# A nanobody against a rotifer tetratricopeptide repeat protein

The target is a tetratricopeptide repeat protein from Rotaria sordida, or possibly one domain of it. The binding site is largely helical, with exposed hydrophobic side chains among polar and charged ones.

Target sequence: MMYFNLARLYYRQENWTTALQIFQKSLNMVFEQDQQHPQLAEICNCLGLTYAHRKDCLKAEHYHRLDVEGAEKILPYDHPDLQRYQYQLEITLLQLNRIGIQHS

Starting nanobody (VHH): QVQLQESGGGLVQAGGSLRLSCAASGSNFDFDEAGWYRQAPGKQREFVAISNGRFLDYAGSVKGRFTISRDNAKNTVYLQMNSLEPEDTAVYYCNVEILGNSYWGQGTQVTVSA

Structure prediction before any mutation:
Amino acid sequence: MMYFNLARLYYRQENWTTALQIFQKSLNMVFEQDQQHPQLAEICNCLGLTYAHRKDCLKAEHYHRLDVEGAEKILPYDHPDLQRYQYQLEITLLQLNRIGIQHS
Amino acid sequence: QVQLQESGGGLVQAGGSLRLSCAASGSNFDFDEAGWYRQAPGKQREFVAISNGRFLDYAGSVKGRFTISRDNAKNTVYLQMNSLEPEDTAVYYCNVEILGNSYWGQGTQVTVSA
């Protein structure tokens, strides 16, 4: 919990490197606590967004897929958070297609 | 400067096994994340496996056949590849994140013959 809020602070400052490091720590700590923790989806979403800012579209796509897959297990199909996660995955996939990187 | 060297690739018959290694030099830090990606001729690089502590994920096409692991004392990441198929033929790249920075290896060729 504390690492997640700290990472978001660095993210707001556009410090992608530090935000990324701390989001990764947050992911590991929350997963160790509860492998079905509802916060896992939002951490994966933030990792996806942060990797996109670092122009790492493959990793951005990867974490957005994890985000959607995790949220689908616990949220109804029309939940606003799930719709937001799906939209961000779609944007990332469009970016990959524009630069010729294909998910297979 | 952190540098990665993949090894363990080669030619193997379908159904066989290989273990890839990725050794990091110039680093005394734990990996924040470690992963394997692959690129077949004429295709884009694709995700294979990722590790962040105990959090693991695999591409659907390799799940159950491939296992990522690491030995932090040796600064080395492994990919155990079992039940290999011709469509696993690719150059395999390791990737690590250290202190928010991404490092990539130069790749090791894996060729699976029918």
């Amino acid at each position: 919990m504390m690492y997640f809020n700290l990472a978001r602070l660095y993210y707001r400052q556009e410090n992608w490197t530090t935000a990324l490091q701390i989001f990764q720590k947050s992911l590991n700590m929350v997963f160790e606590q509860d492998q079905q923790h509802p916060q896992l989806a939002e951490i994966c979403n933030c990792l996806g967004l942060t990797y996109a800012h670092r122009k790492d579209c493959l990793k951005a796509e990867h974490y957005h897929r994890l985000d959607v897959e995790g949220a689908e297990k616990i949220l109804p199909y029309d939940h606003p958070d799930l719709q937001r996660y799906q939209y961000q995955l779609e944007i990332t996939l469009l970016q990959l297609n524009r630069i010729g990187i294909q998910h297979s | 400067q952190v540098q990665l060297q993949e090894s363990g690739g080669g030619l193997v018959q379908a159904g066989g096994s290989l273990r890839l290694s990725c050794a990091a030099s110039g680093s005394n830090f734990d990996f924040d994340e470690a992963g394997w990606y692959r690129q077949a001729p004429g295709k884009q690089r694709e995700f294979v496996a990722i590790s962040n502590g105990r959090f693991l994920d695999y591409a659907g096409s390799v799940k159950g056949r491939f296992t990522i692991s690491r030995d932090n004392a040796k600064n080395t990441v492994y990919l155990q590849m079992n039940s290999l198929e011709p469509e696993d033929t690719a150059v395999y790249y390791c990737n690590v994140e250290i202190l928010g920075n991404s490092y990539w290896g130069q790749g090791t060729q894996v060729t699976v013959s029918a």

Numbering runs sequentially along each chain, with no antibody scheme. None of these binders has been made or tested, so structures and outcomes alike are predictions. Each step is compared with the parent sequence, the best design up to that point.

## The charged patch facing CDR3

Step 1 mutates the binder from E to K at position 97 and G to E at position 100. Set against the parent sequence, its predicted binding is far inferior. No reliable complex emerges. The parent's E97 forms salt bridges with target R54 and K59, which a lysine would probably repel, though the lost glycine may also matter.

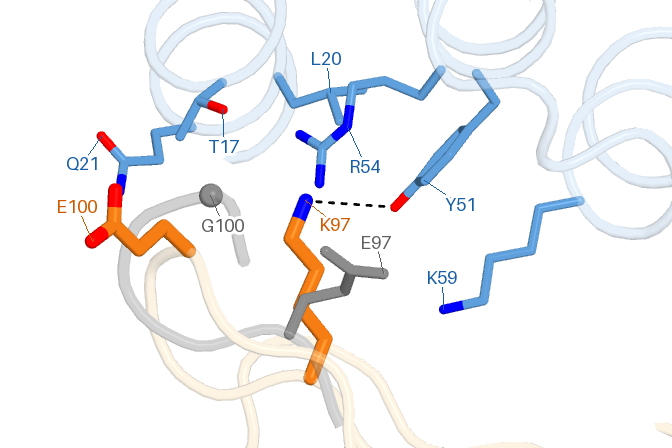
E to K at 97 and G to E at 100 near target Y51, R54 and K59, with old side chains gray, new ones orange and target residues blue. Only one of the repeated predictions is pictured each time, with dashes for its possible hydrogen bonds; the discussion ignores those that don't recur across predictions.

If G to S at position 53 and E to S at position 97 are made in step 2, binding is likely to be much poorer. The model again finds no convincing placement. Serine is too short and lacks the charge to replace those salt bridges, while the binder's G53 only grazes target N28.

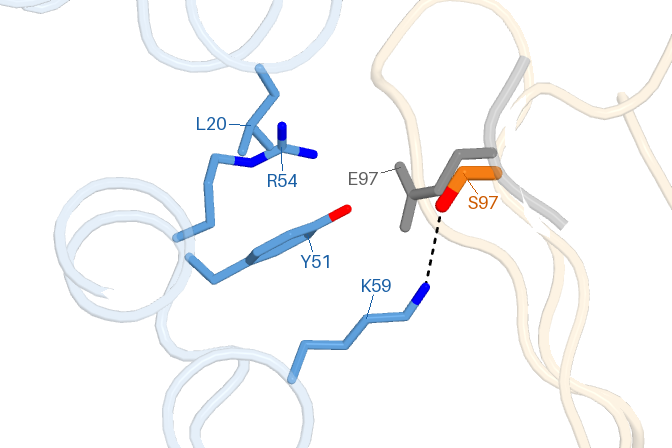
E to S at 97, with target L20, Y51, R54 and K59.

## The helical face under CDR1 and CDR2

Step 3 brings E to M at position 33 and R to M at position 54, and the predicted consequence for complex formation is a loss. The binder's M33 rests against target K59 and Y63 but gives up glutamate's salt bridge to K59 and hydrogen bonds to Q24 and Y63. Its M54 shifts from target E32 to N28 and F31. Nonpolar contact seems a poor exchange among these polar partners.

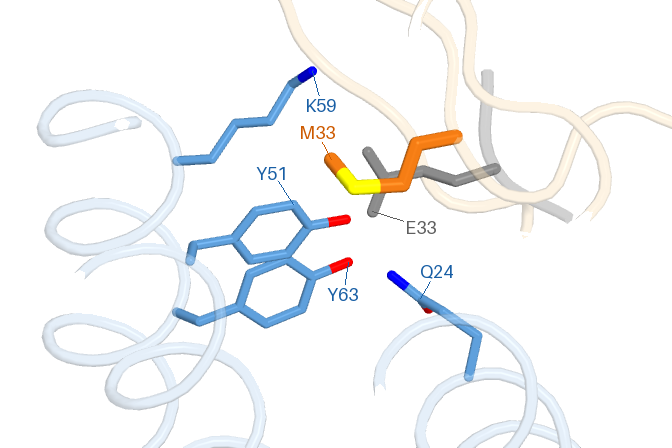
E to M at 33, with target Q24, K59 and Y63.

Step 4, with N to A at position 52 and F to Y at position 55, is modelled as binding far more weakly than the parent sequence. Its position on the target is uncertain. Alanine cannot make asparagine's hydrogen bonds to target Q24, and tyrosine brings a hydroxyl toward the hydrophobic target patch of L27, F31 and L66. Either could be costly.

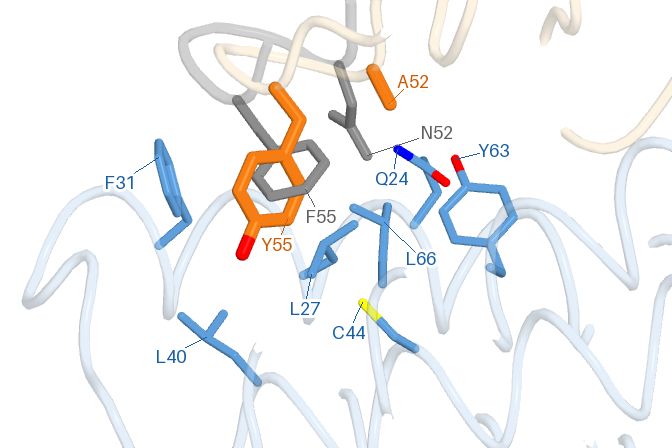
N to A at 52 and F to Y at 55, with target Q24, L27, F31 and L66.

With G to L at position 53 and S to P at position 102 in step 5, binding is expected to be poorer. The binder's L53 now leans on target N28, and its P102 on target R54. However, binder E33 no longer packs against target Q24, and binder N52 loses its hydrogen bond to that residue's backbone, suggesting that the loops sit less well.

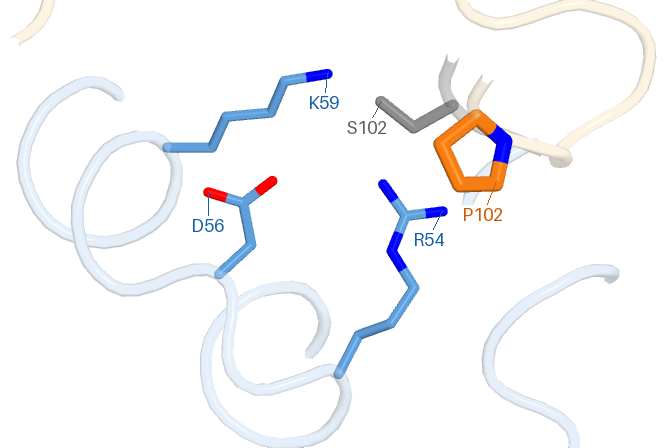
S to P at 102, with target R54, D56 and K59.

Step 6 pairs G to L at position 53 with F to H at position 55, for a large predicted loss. No dependable pose remains. Since the same leucine allows one in step 5, suspicion falls on histidine, a polar ring facing the hydrophobic target patch.

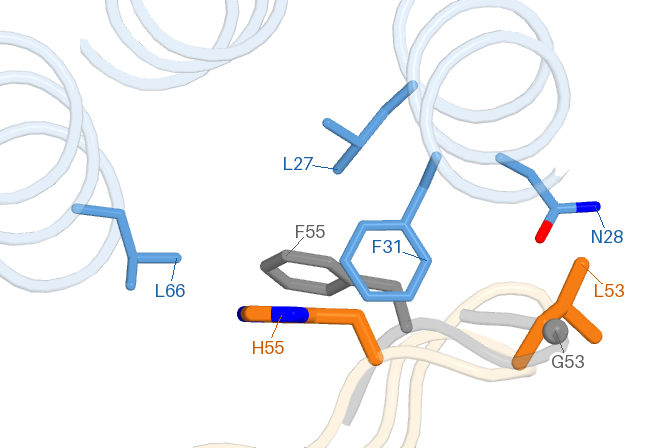
G to L at 53 and F to H at 55, with target L27, N28, F31 and L66.

## The CDR3 turn and the CDR2 flank

In step 7, G to S at position 100 and S to G at position 102 give computed binding inferior to that of the parent sequence. The binder's S100 keeps the backbone hydrogen bond to target R54 and adds one to the backbone of target T17, while position 102 stays marginal. Binder E33 and N52 both lose contacts with target Q24, which may outweigh the addition.

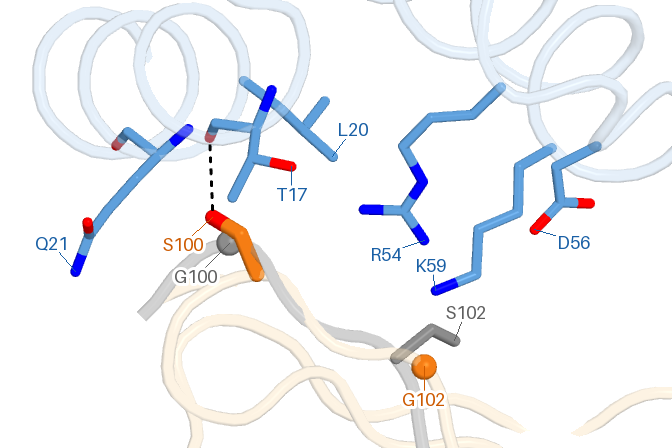
G to S at 100 and S to G at 102, with target T17, R54 and K59.

If step 8 introduces I to P at position 50 and F to Y at position 55, binding is likely to be much worse. The complex cannot be placed with confidence. The parent's I50 lies against target H62 and Y63, and proline could distort the strand there. Tyrosine is again a suspect, but is never tested alone.

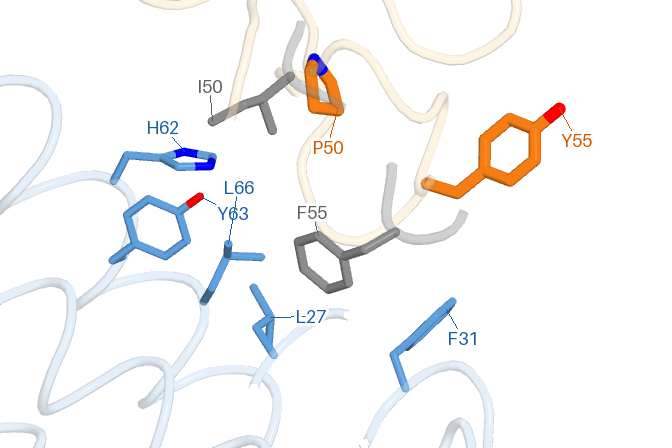
I to P at 50 and F to Y at 55, laid onto the earlier design's pose, with target L27, F31, H62 and Y63.

Step 9 makes R to S at position 54 and G to Q at position 100, and the predicted effect is a loss. The binder's S54 gains hydrogen bonds to target N28, but its Q100 touches target T17 at the expense of the backbone bond to target R54. Binder E33 and N52 also lose hydrogen bonds to target Q24, and new bonds elsewhere apparently do not compensate.

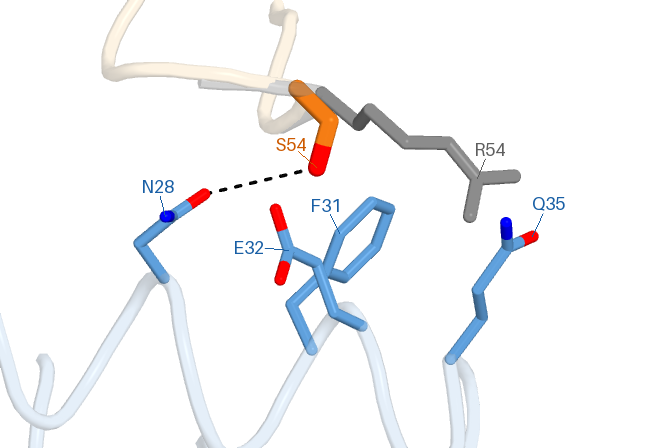
R to S at 54, with target N28, F31 and E32.

Step 10 combines G to S at position 53 with G to R at position 100, and its predicted binding falls far below that of the parent sequence. There is no trustworthy pose to inspect. Both mutations remove glycines, whose small size and backbone freedom may help these loops fit.

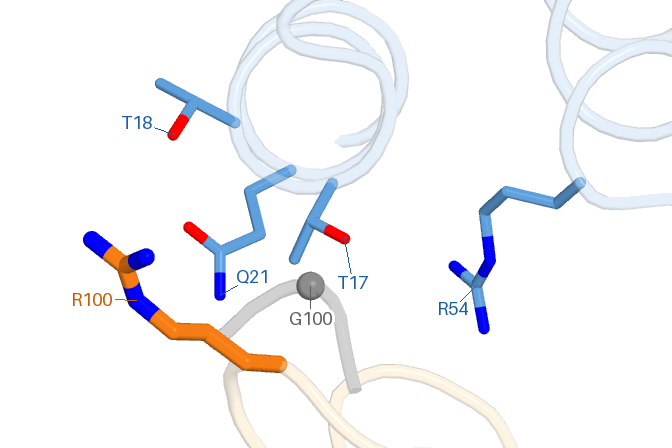
G to R at 100, with target T17, Q21 and R54.

## The polar center and its surroundings

If E to Q at position 33 and L to K at position 99 are made in step 11, binding is likely to be better. The binder's Q33 keeps the hydrogen bonds to target Q24 and Y63, without the salt bridge to K59. Target K59 gains a hydrogen bond from binder S102, while binder E97 loses its bridge to target R54. The new K99, like the leucine, only brushes target T17 and Q21. The contacts do not clearly explain the gain, but both mutations join the parent sequence.

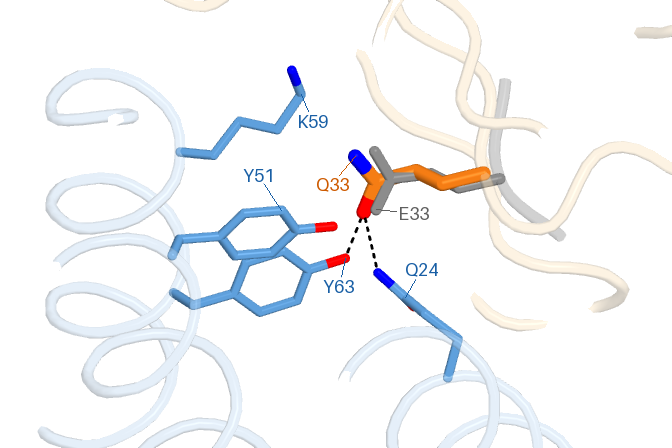
E to Q at 33, with target Q24, Y51, K59 and Y63.

Step 12 brings I to V at position 50 and F to M at position 55, and the modelled consequence is a gain. Both residues touch less: binder V50 keeps target H62 but leaves Y63, and binder M55 keeps target L27 and F31 but leaves L66. Meanwhile, binder N52 and D57 gain hydrogen bonds to target N28 and H62, respectively, so CDR2 may be settling more comfortably. Both mutations are carried forward.

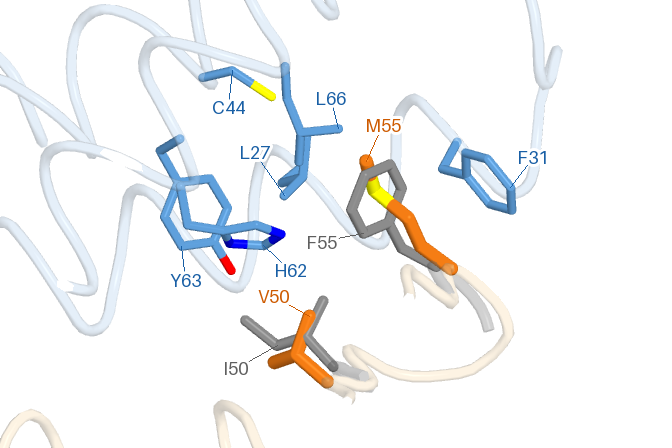
I to V at 50 and F to M at 55, with target L27, F31, H62, Y63 and L66.

Step 13, with N to D at position 95 and S to T at position 102, is predicted to bind less well than the new parent sequence. The binder's D95 turns a hydrogen bond to target K59 into a salt bridge, but its T102 loses serine's bond to that lysine. Added charge does not guarantee a gain, perhaps because binder E97 already pairs with the lysine.

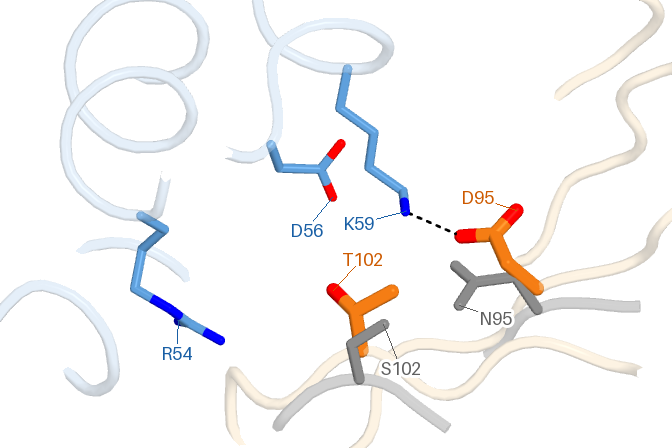
N to D at 95 and S to T at 102, with target R54, D56 and K59.

With G to S at position 53 and R to Q at position 54 in step 14, binding is expected to be far poorer. The binder's Q54 offers target E32 a hydrogen bond in place of the parent's salt bridge. Its S53 adds no real contact, and the neighboring N52 loses its bond to the backbone of target Q24. Lost charge and a disturbed turn are both plausible causes.

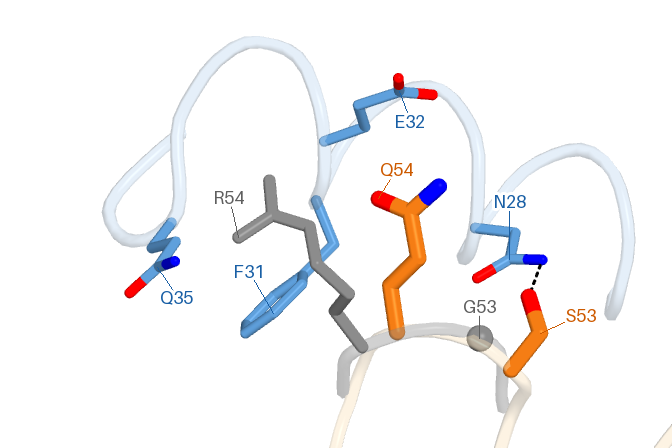
G to S at 53 and R to Q at 54, with target N28, F31 and E32.

## The CDR2 and CDR3 loops

Step 15 makes N to T at position 52 and G to K at position 100, with a large predicted loss. No credible complex forms in the model. The parent's N52 bonds to target Q24 and N28, which threonine may not reach, and the lysine puts positive charge near target R54.

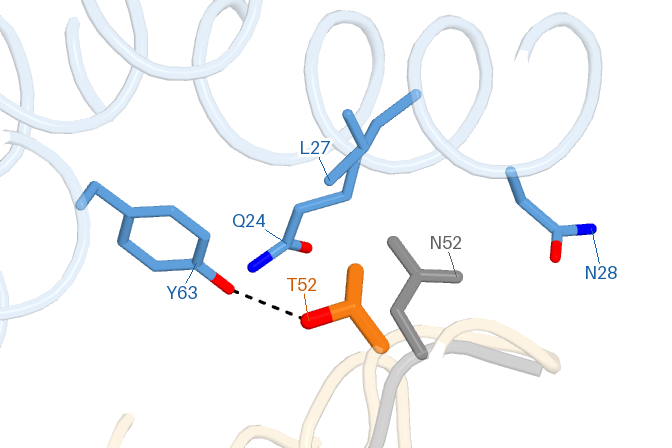
N to T at 52, with target Q24, L27 and N28.

Step 16 carries N to W at position 95 and K to S at position 99, and its computed binding is far inferior to that of the parent sequence. The pose is again unresolved. Tryptophan probably crowds the spot where asparagine bonds to target K59, and serine may fall short of target Q21, which the parent's K99 rests against.

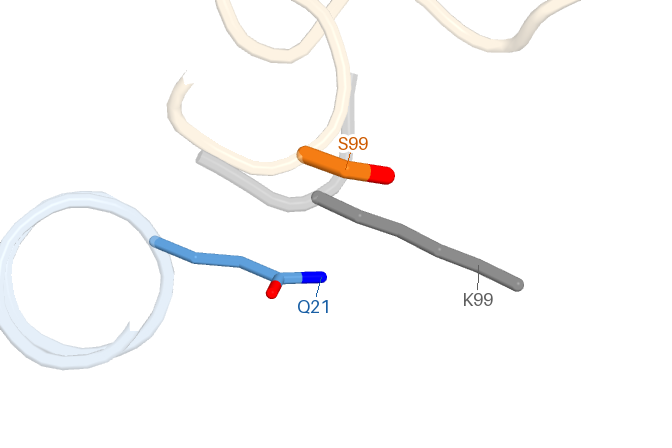
K to S at 99, with target Q21.

If N to V at position 52 and M to F at position 55 are made in step 17, binding is likely to be better. The binder's V52 trades asparagine's hydrogen bonds for packing against target Q24 and L27, and the restored F55 reaches target L66 again. Binder D32, Q33 and R54 gain hydrogen bonds to target Q21, Y51 and N28, respectively. Asparagine's bonds are therefore dispensable here, perhaps because valine and phenylalanine cover the hydrophobic patch together. Both mutations are kept.

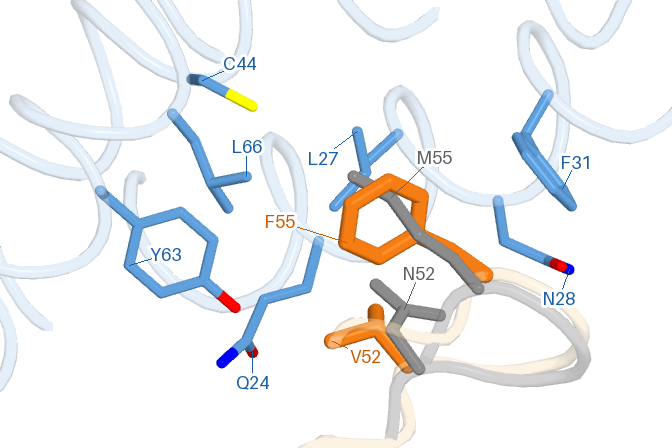
N to V at 52 and M to F at 55, with target Q24, L27, F31 and L66.

## The whole interface

Step 17 gives the best design, with a confidently modelled interface and predicted binding far better than at the start. Its net mutations are E to Q at position 33, I to V at position 50, N to V at position 52 and L to K at position 99.

Final sequence: QVQLQESGGGLVQAGGSLRLSCAASGSNFDFDQAGWYRQAPGKQREFVAVSVGRFLDYAGSVKGRFTISRDNAKNTVYLQMNSLEPEDTAVYYCNVEIKGNSYWGQGTQVTVSA

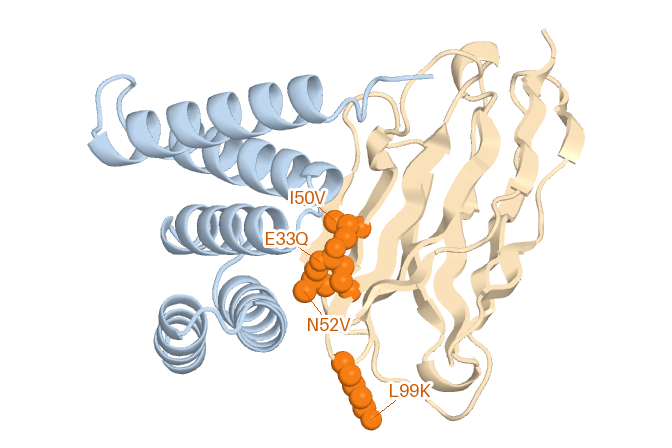
The final complex, with the target pale blue, the binder pale orange and side chains that differ from the start as orange spheres.

Because mutations always come in pairs, preferences at single positions are inferences. The predictions favor hydrophobic cover for target L27, F31 and L66, with F or M at binder position 55 and V at 52 alongside the phenylalanine. Binder V50, F47 and D57 meet target H62, while framework Y37 and R45 lie against target L58.

The polar part of the site appears to want well-placed partners. Q at binder position 33 bonds to target Q24, Y51 and Y63. Binder E97, N95 and S102 surround target K59, and binder R54 pairs with target E32.

The predictions also favor keeping glycine at binder positions 53 and 100, since every variant replacing either fares worse. They argue against polar rings at 55, proline at 50, A or T at 52, bulk at 95, and removing the acid at 97 or the arginine at 54.